# Side-chain requirements of a minibinder against a Nocardioides DUF6578 protein

The site on this DUF6578 domain-containing protein from Nocardioides poses a mixed chemical problem. Aromatic rings, cysteines and small nonpolar residues lie among histidines and acidic side chains, so a binder must cover nonpolar surface while accommodating charge. All structures and binding effects reported here came from calculation, not experiment.

Target sequence: MDALVWVDAYEVQCCGEPFTVGLNVTWPMSGQLNIAAFMELTGADTAASVSMAVDRHARRAEDTVDHTGTVTRIERYRCRHAQGHVVPGTVEVRPIFEADGWEPEEDGVDFVGYLVTLTDIQRAVEG

Starting binder, 73 residues: MLTEEEKQRLREEFEFKRLMRKVLREKREEIAASLPDSMSEADRRAAISEKQREVFKAAEKAFEAEVKRRRQQ

Predicted structure:
């Protein structure tokens, strides 16, 4: 089973490890998604398909669940912002093979995160 | 259609994420420069990660306090 998972730039920059296509990962994930923000960034169809986001900073442990899966696709997202919103037409999506959280930024273009496809996704903790 | 409360939460979330990315990027160079050149790459990465976690938590607390202050105005 495939899942689309959002990995915000700061989750890798703060506390994450680099990852690559083909890597088996175990990530703490939350289903508490900001769909409106994703719609601005990914469009409605993709936003509706995002199931979870990596969250290493949940205030309560019960708000996240570790999941395992294999990385099969990484898309880097960069865009411009104005007044707290994505500027239409400025979203750059690039498939990449390796992610370290430190994608380039320039001329008002922000690196915002990765949309990651995981296959064989499973909850990691049984009890 | 988003309510005004939902719009405000989105603005705060955007502001928070942008602040964290900026702070973490700025502090990364400072932290790396403070570490001994003799440190192994594995030890260096672990030390940077530990410090970045501290930076994140401090900035998060400061941001939450600022948002709370704004809402009381």

Helix 1 of the binder supplied most contacts, while helix 2 met target Y10, C14, C15 and H57. Each variant was compared with its parent, the best design up to that point. Residues belong to the binder unless labelled as the target's.

## 1. R28Q

Introducing R28Q gave much looser predicted binding. R28, in helix 1, had packed against target W102, and the variant had no reliable binding pose. The shorter, neutral glutamine may have covered the indole ring less well than arginine.

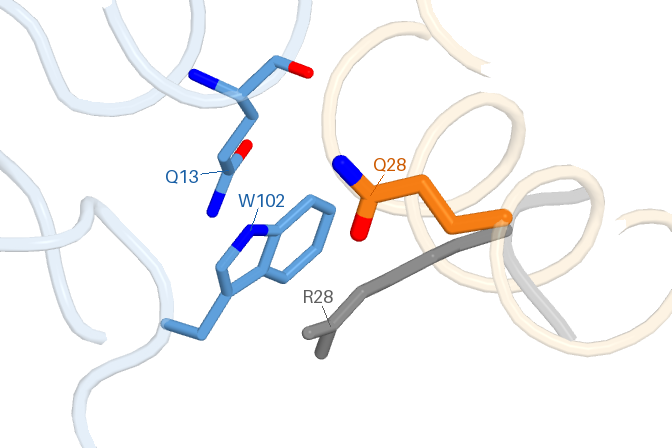
R28Q overlaid on the parent's pose near target Q13 and W102, with the old side chain gray, the new one orange and target residues blue. The close-ups each come from a single predicted structure, whose polar contacts are dashed; the text goes by what most predictions agree on, which may be fewer bonds.

## 2. F14M+R25Y+R28K

With F14M+R25Y+R28K in place, the target was predicted to be engaged far worse than by the parent. In helix 1, F14 had rested on target H81 and G84, and R25 and R28 on target W102. R25 had also formed a salt bridge to target E105 and a hydrogen bond to the target E103 backbone. No dependable pose remained, and the loss could not be assigned to one substitution.

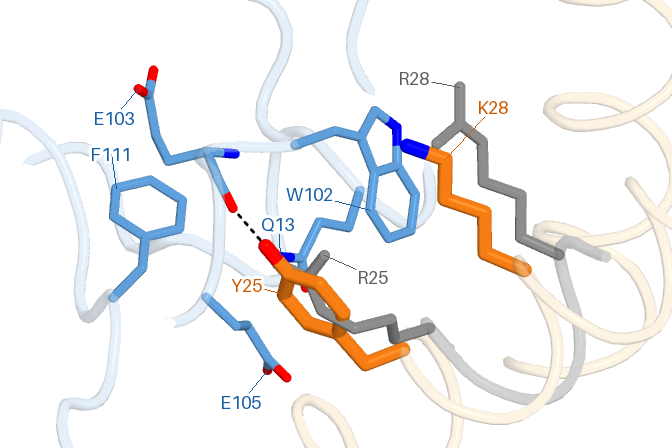
R25Y and R28K near target W102, E103 and E105.

## 3. M20V+R25M+S49E

M20V+R25M+S49E was a large predicted regression, leaving the pose uncertain. M20 had packed on target Y10, and S49 in helix 2 had only grazed target C14 and C15. Valine shortened the side chain at 20, methionine removed the charge at 25, and glutamate added one at 49. Any of these could have contributed.

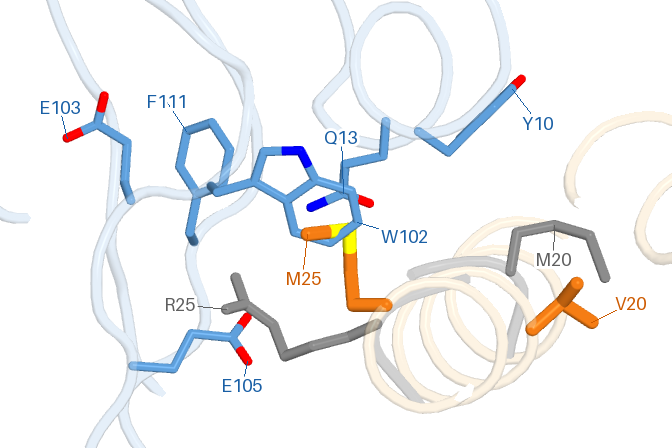
R25M and M20V overlaid on the parent's pose near target Y10, W102 and E105.

## 4. R53P

Predicted affinity decreased following R53P. The helix 2 arginine had packed against target C15, whereas proline made no lasting contact. Contacts also shifted in helix 1, where R21 lost its salt bridge to target D8 and L24 traded target Y10 for W102. Proline lacks a backbone amide hydrogen and may have distorted helix 2.

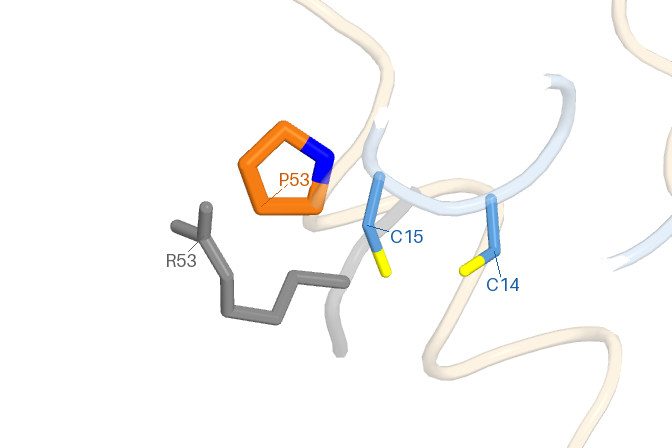
R53P near target C14 and C15.

## 5. L10I+R18F+S38D

With L10I+R18F+S38D, the modelled hold on the target tightened. At position 18 in helix 1, a salt bridge to target D110 gave way to phenylalanine packing on target H81. Position 10 still only brushed target N34, and loop position 38 stayed out of contact. Ring packing against histidine was a plausible source of the gain, but was not isolated. All three substitutions were carried forward.

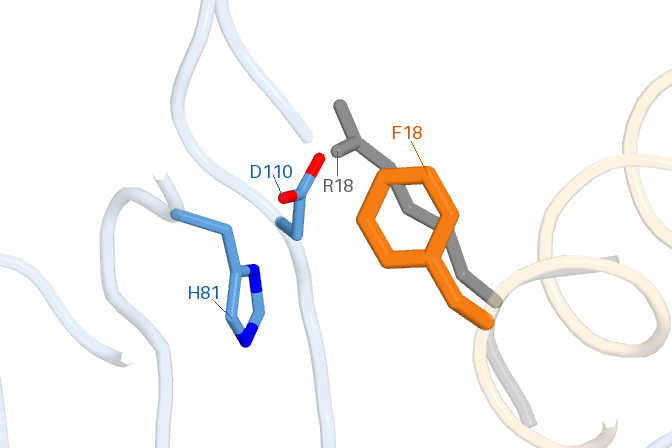
R18F near target H81 and D110.

## 6. R21W

Introducing R21W loosened predicted binding sharply. R21, in helix 1, had paired with target D8 and packed on target A9 and V112. No credible pose was found with tryptophan, whose rigid ring was probably too bulky for this space.

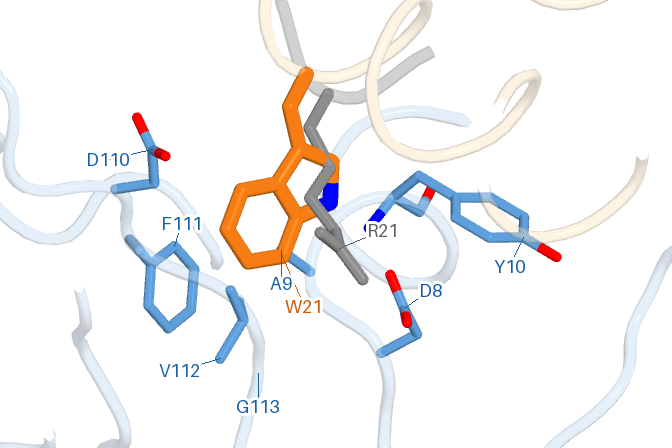
R21W overlaid on the parent's pose near target D8, A9 and V112.

## 7. R25K

With R25K in place, predicted engagement was far poorer than the parent's. Lysine kept the packing and salt bridge with target E105, but lost the contact with target W102 and the hydrogen bond to the target E103 backbone. Positive charge alone thus appeared unable to replace arginine's flat guanidinium group.

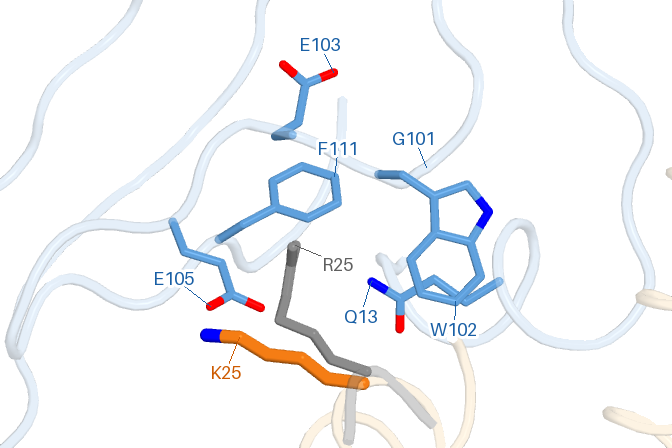
R25K near target W102, E103 and E105.

## 8. R21I+R28A+E64K

R21I+R28A+E64K marked a steep predicted decline, with no well-defined pose. The variant removed the side chains that had paired with target D8 and covered target W102. It also reversed the charge of E64 in helix 2, which had formed a salt bridge with target R59. The effects were inseparable, although R28 had already proved sensitive on its own.

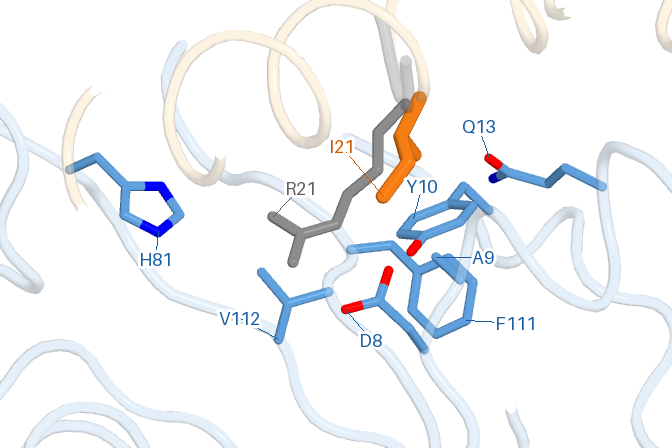
R21I overlaid on the parent's pose near target D8, A9 and V112.

## 9. F14D+R25Q+F56I

Computed affinity fell greatly following F14D+R25Q+F56I. D14 left target H81 and G84 to hydrogen-bond with target N34. Q25 retained only the bond to the target E103 backbone, and I56 in helix 2 kept target Y10 and C14 but lost H57. R9 also came close to the like-charged target R59. New contacts elsewhere, including a salt bridge from K17 to target E11, apparently did not offset the combined losses.

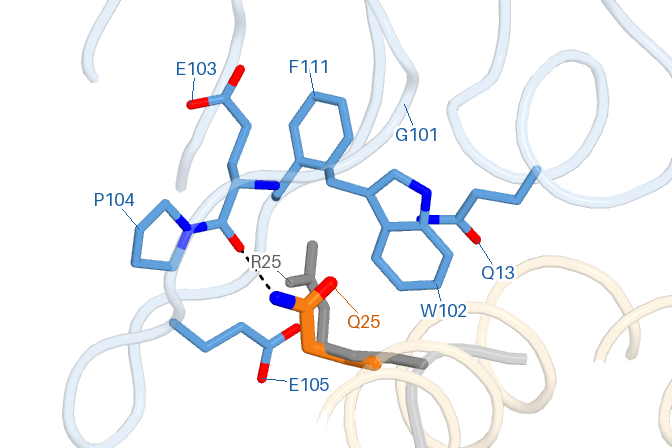
R25Q near target W102, E103 and E105.

## 10. R21Q

With R21Q, the binder's predicted grip tightened. Glutamine gave up the salt bridge to target D8 and the contact with target V112, but stayed against target A9 and hydrogen-bonded to target Q13 and the F111 backbone. Further along helix 1, I10 settled onto target A36, A37 and H85, while F14 left target H81. A compact amide seemed to suit this space better than arginine or tryptophan, perhaps letting the helix seat differently. This variant became the parent.

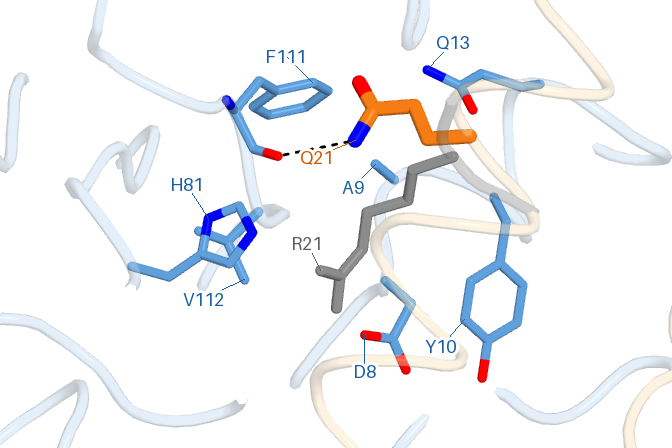
R21Q near target D8, A9, Q13 and F111.

## 11. F14D

Introducing F14D alone gave far weaker predicted binding and no trustworthy pose. In this parent, F14 lay on target A37, G84 and V86. Aspartate removed the ring and put a charge against a largely nonpolar patch, which probably also contributed to the result of variant 9.

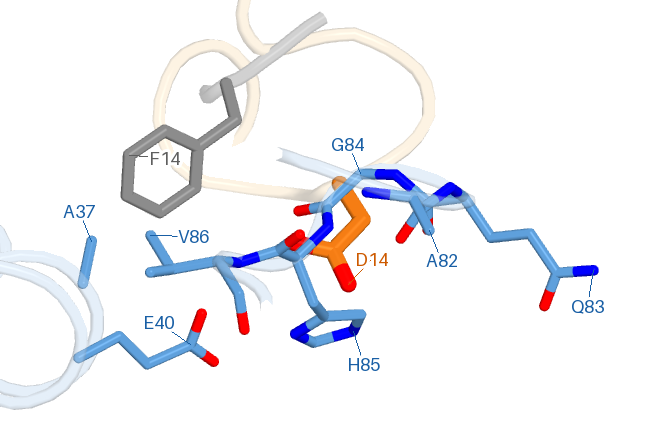
F14D overlaid on the parent's pose near target A37, G84 and V86.

## 12. R25A

With R25A in place, the target was engaged about as well as by the parent in the prediction. Alanine still touched target W102 but lost the interactions with target E103 and E105. I10 gained target E40 and F14 regained target H81, while E13 lost its hydrogen bond to target N34. The polar contacts of R25 thus appeared dispensable here, although lysine had been costly in the parent that still carried R21. R25 was retained.

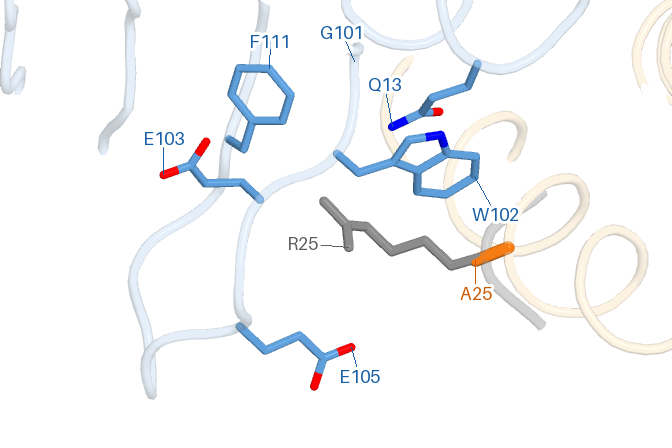
R25A near target W102, E103 and E105.

## 13. F18H

F18H brought essentially no predicted change. F18 had by now packed on target H81, D110 and V112, whereas histidine only skimmed target D110. F14 shifted from target A37 and V86 toward H81, and K7 and I10 gained target H85 and E40, respectively, possibly compensating. The parent kept F18, although its packing did not appear essential.

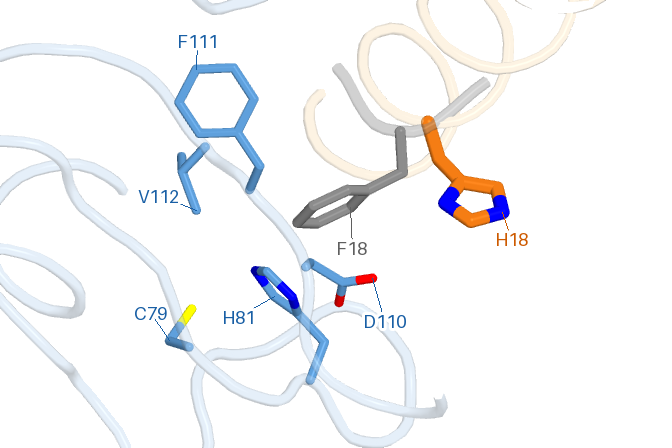
F18H near target H81, D110 and V112.

## 14. I10L

Predicted affinity dropped following I10L, which restored the starting residue. Leucine kept target A37 and H85 but lost A36. R11 also lost target G84, and F14 moved from target A37 and V86 to H81. Because these side chains are isomers, the result suggested that shape mattered, with the β-branched isoleucine fitting the target's alanines better.

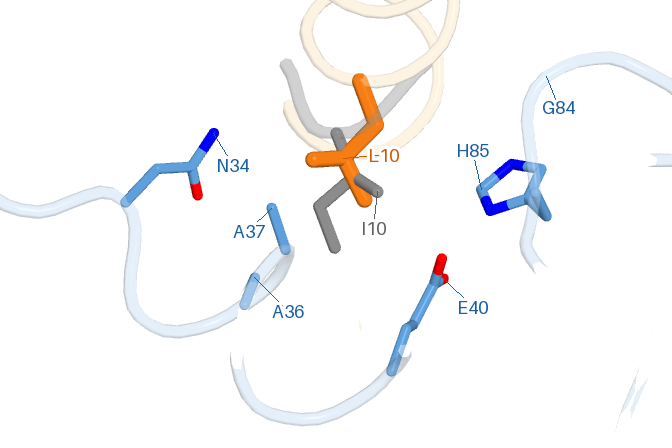
I10L near target A36, A37 and H85.

## 15. R25L

With R25L, the computed hold loosened. Like alanine, leucine touched target W102 and gave up target E103 and E105, so the contacts did not explain their different outcomes. A larger nonpolar group may be harder to accommodate beside these acidic residues than a methyl group.

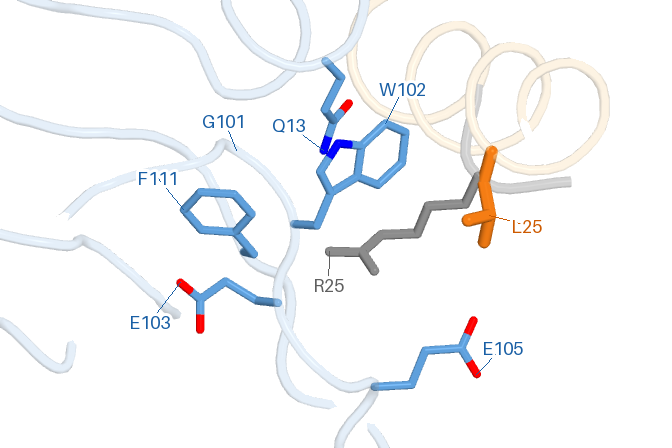
R25L near target W102, E103 and E105.

## 16. L2I

Introducing L2I left predicted binding about level. L2, in the N-terminal loop, had made marginal contact with target A36, and isoleucine made none that persisted. K7 gained target H85 and F14 gained target H81 without evident benefit. The position appeared peripheral, and the substitution was not adopted.

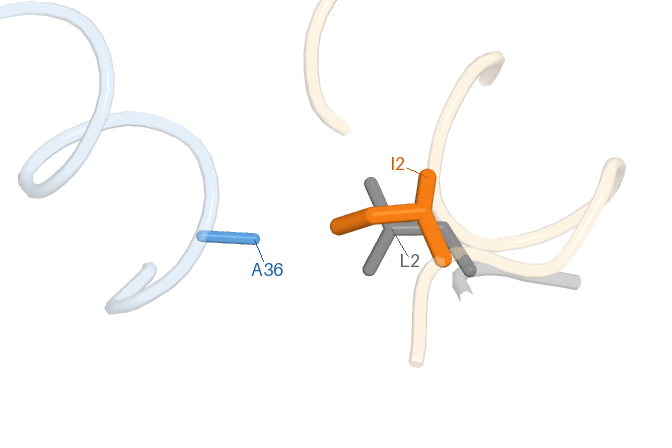
L2I near target A36.

## 17. E64R

With E64R in place, predicted engagement was better than the parent's. The salt bridge to target R59 disappeared, and R64 made no stable target contact. I10 gained target E40, F14 gained target H81, and E13 lost its hydrogen bond to target N34. The same shifts had accompanied R25A without benefit, so they did not account for the gain. Longer-range attraction to the net acidic target was one possibility. The substitution was kept.

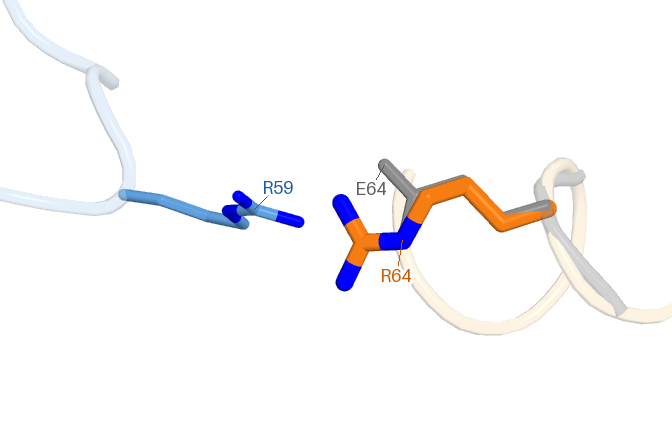
E64R and target R59.

## Final design and site preferences

The best design carried L10I+R18F+R21Q+S38D+E64R. Its predicted binding was far better than that of the starting design, and its interface was modelled with confidence.

Final sequence: MLTEEEKQRIREEFEFKFLMQKVLREKREEIAASLPDDMSEADRRAAISEKQREVFKAAEKAFRAEVKRRRQQ

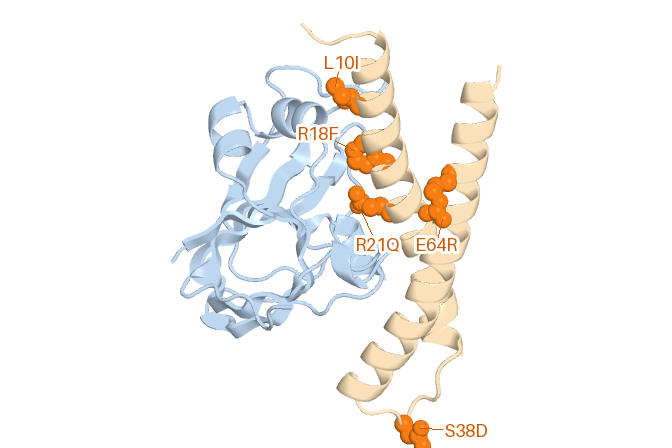
The final complex, with the target pale blue, the binder pale orange and side chains that differ from the start shown as orange spheres.

The predictions favored an interface carried mainly by helix 1, with isoleucine at 10 against target A36, A37 and H85, and phenylalanine at 14 against target A37, H81 and V86. They also favored glutamine at 21, bonding to target Q13 and the F111 backbone, and arginine at 28 against target W102. Position 25 accepted arginine or alanine, and position 18 phenylalanine or histidine. F16, M20, L24 and F56 surrounded target Y10, while Q52 and R53 met target C14 and C15, although only R53 among these was tested alone.

The predictions disfavored leucine at 10, aspartate at 14, tryptophan at 21, lysine or leucine at 25, glutamine at 28 and proline at 53. They gave little reason to preserve salt bridges for their own sake, since each improving variant gave one up, including the change to arginine at 64.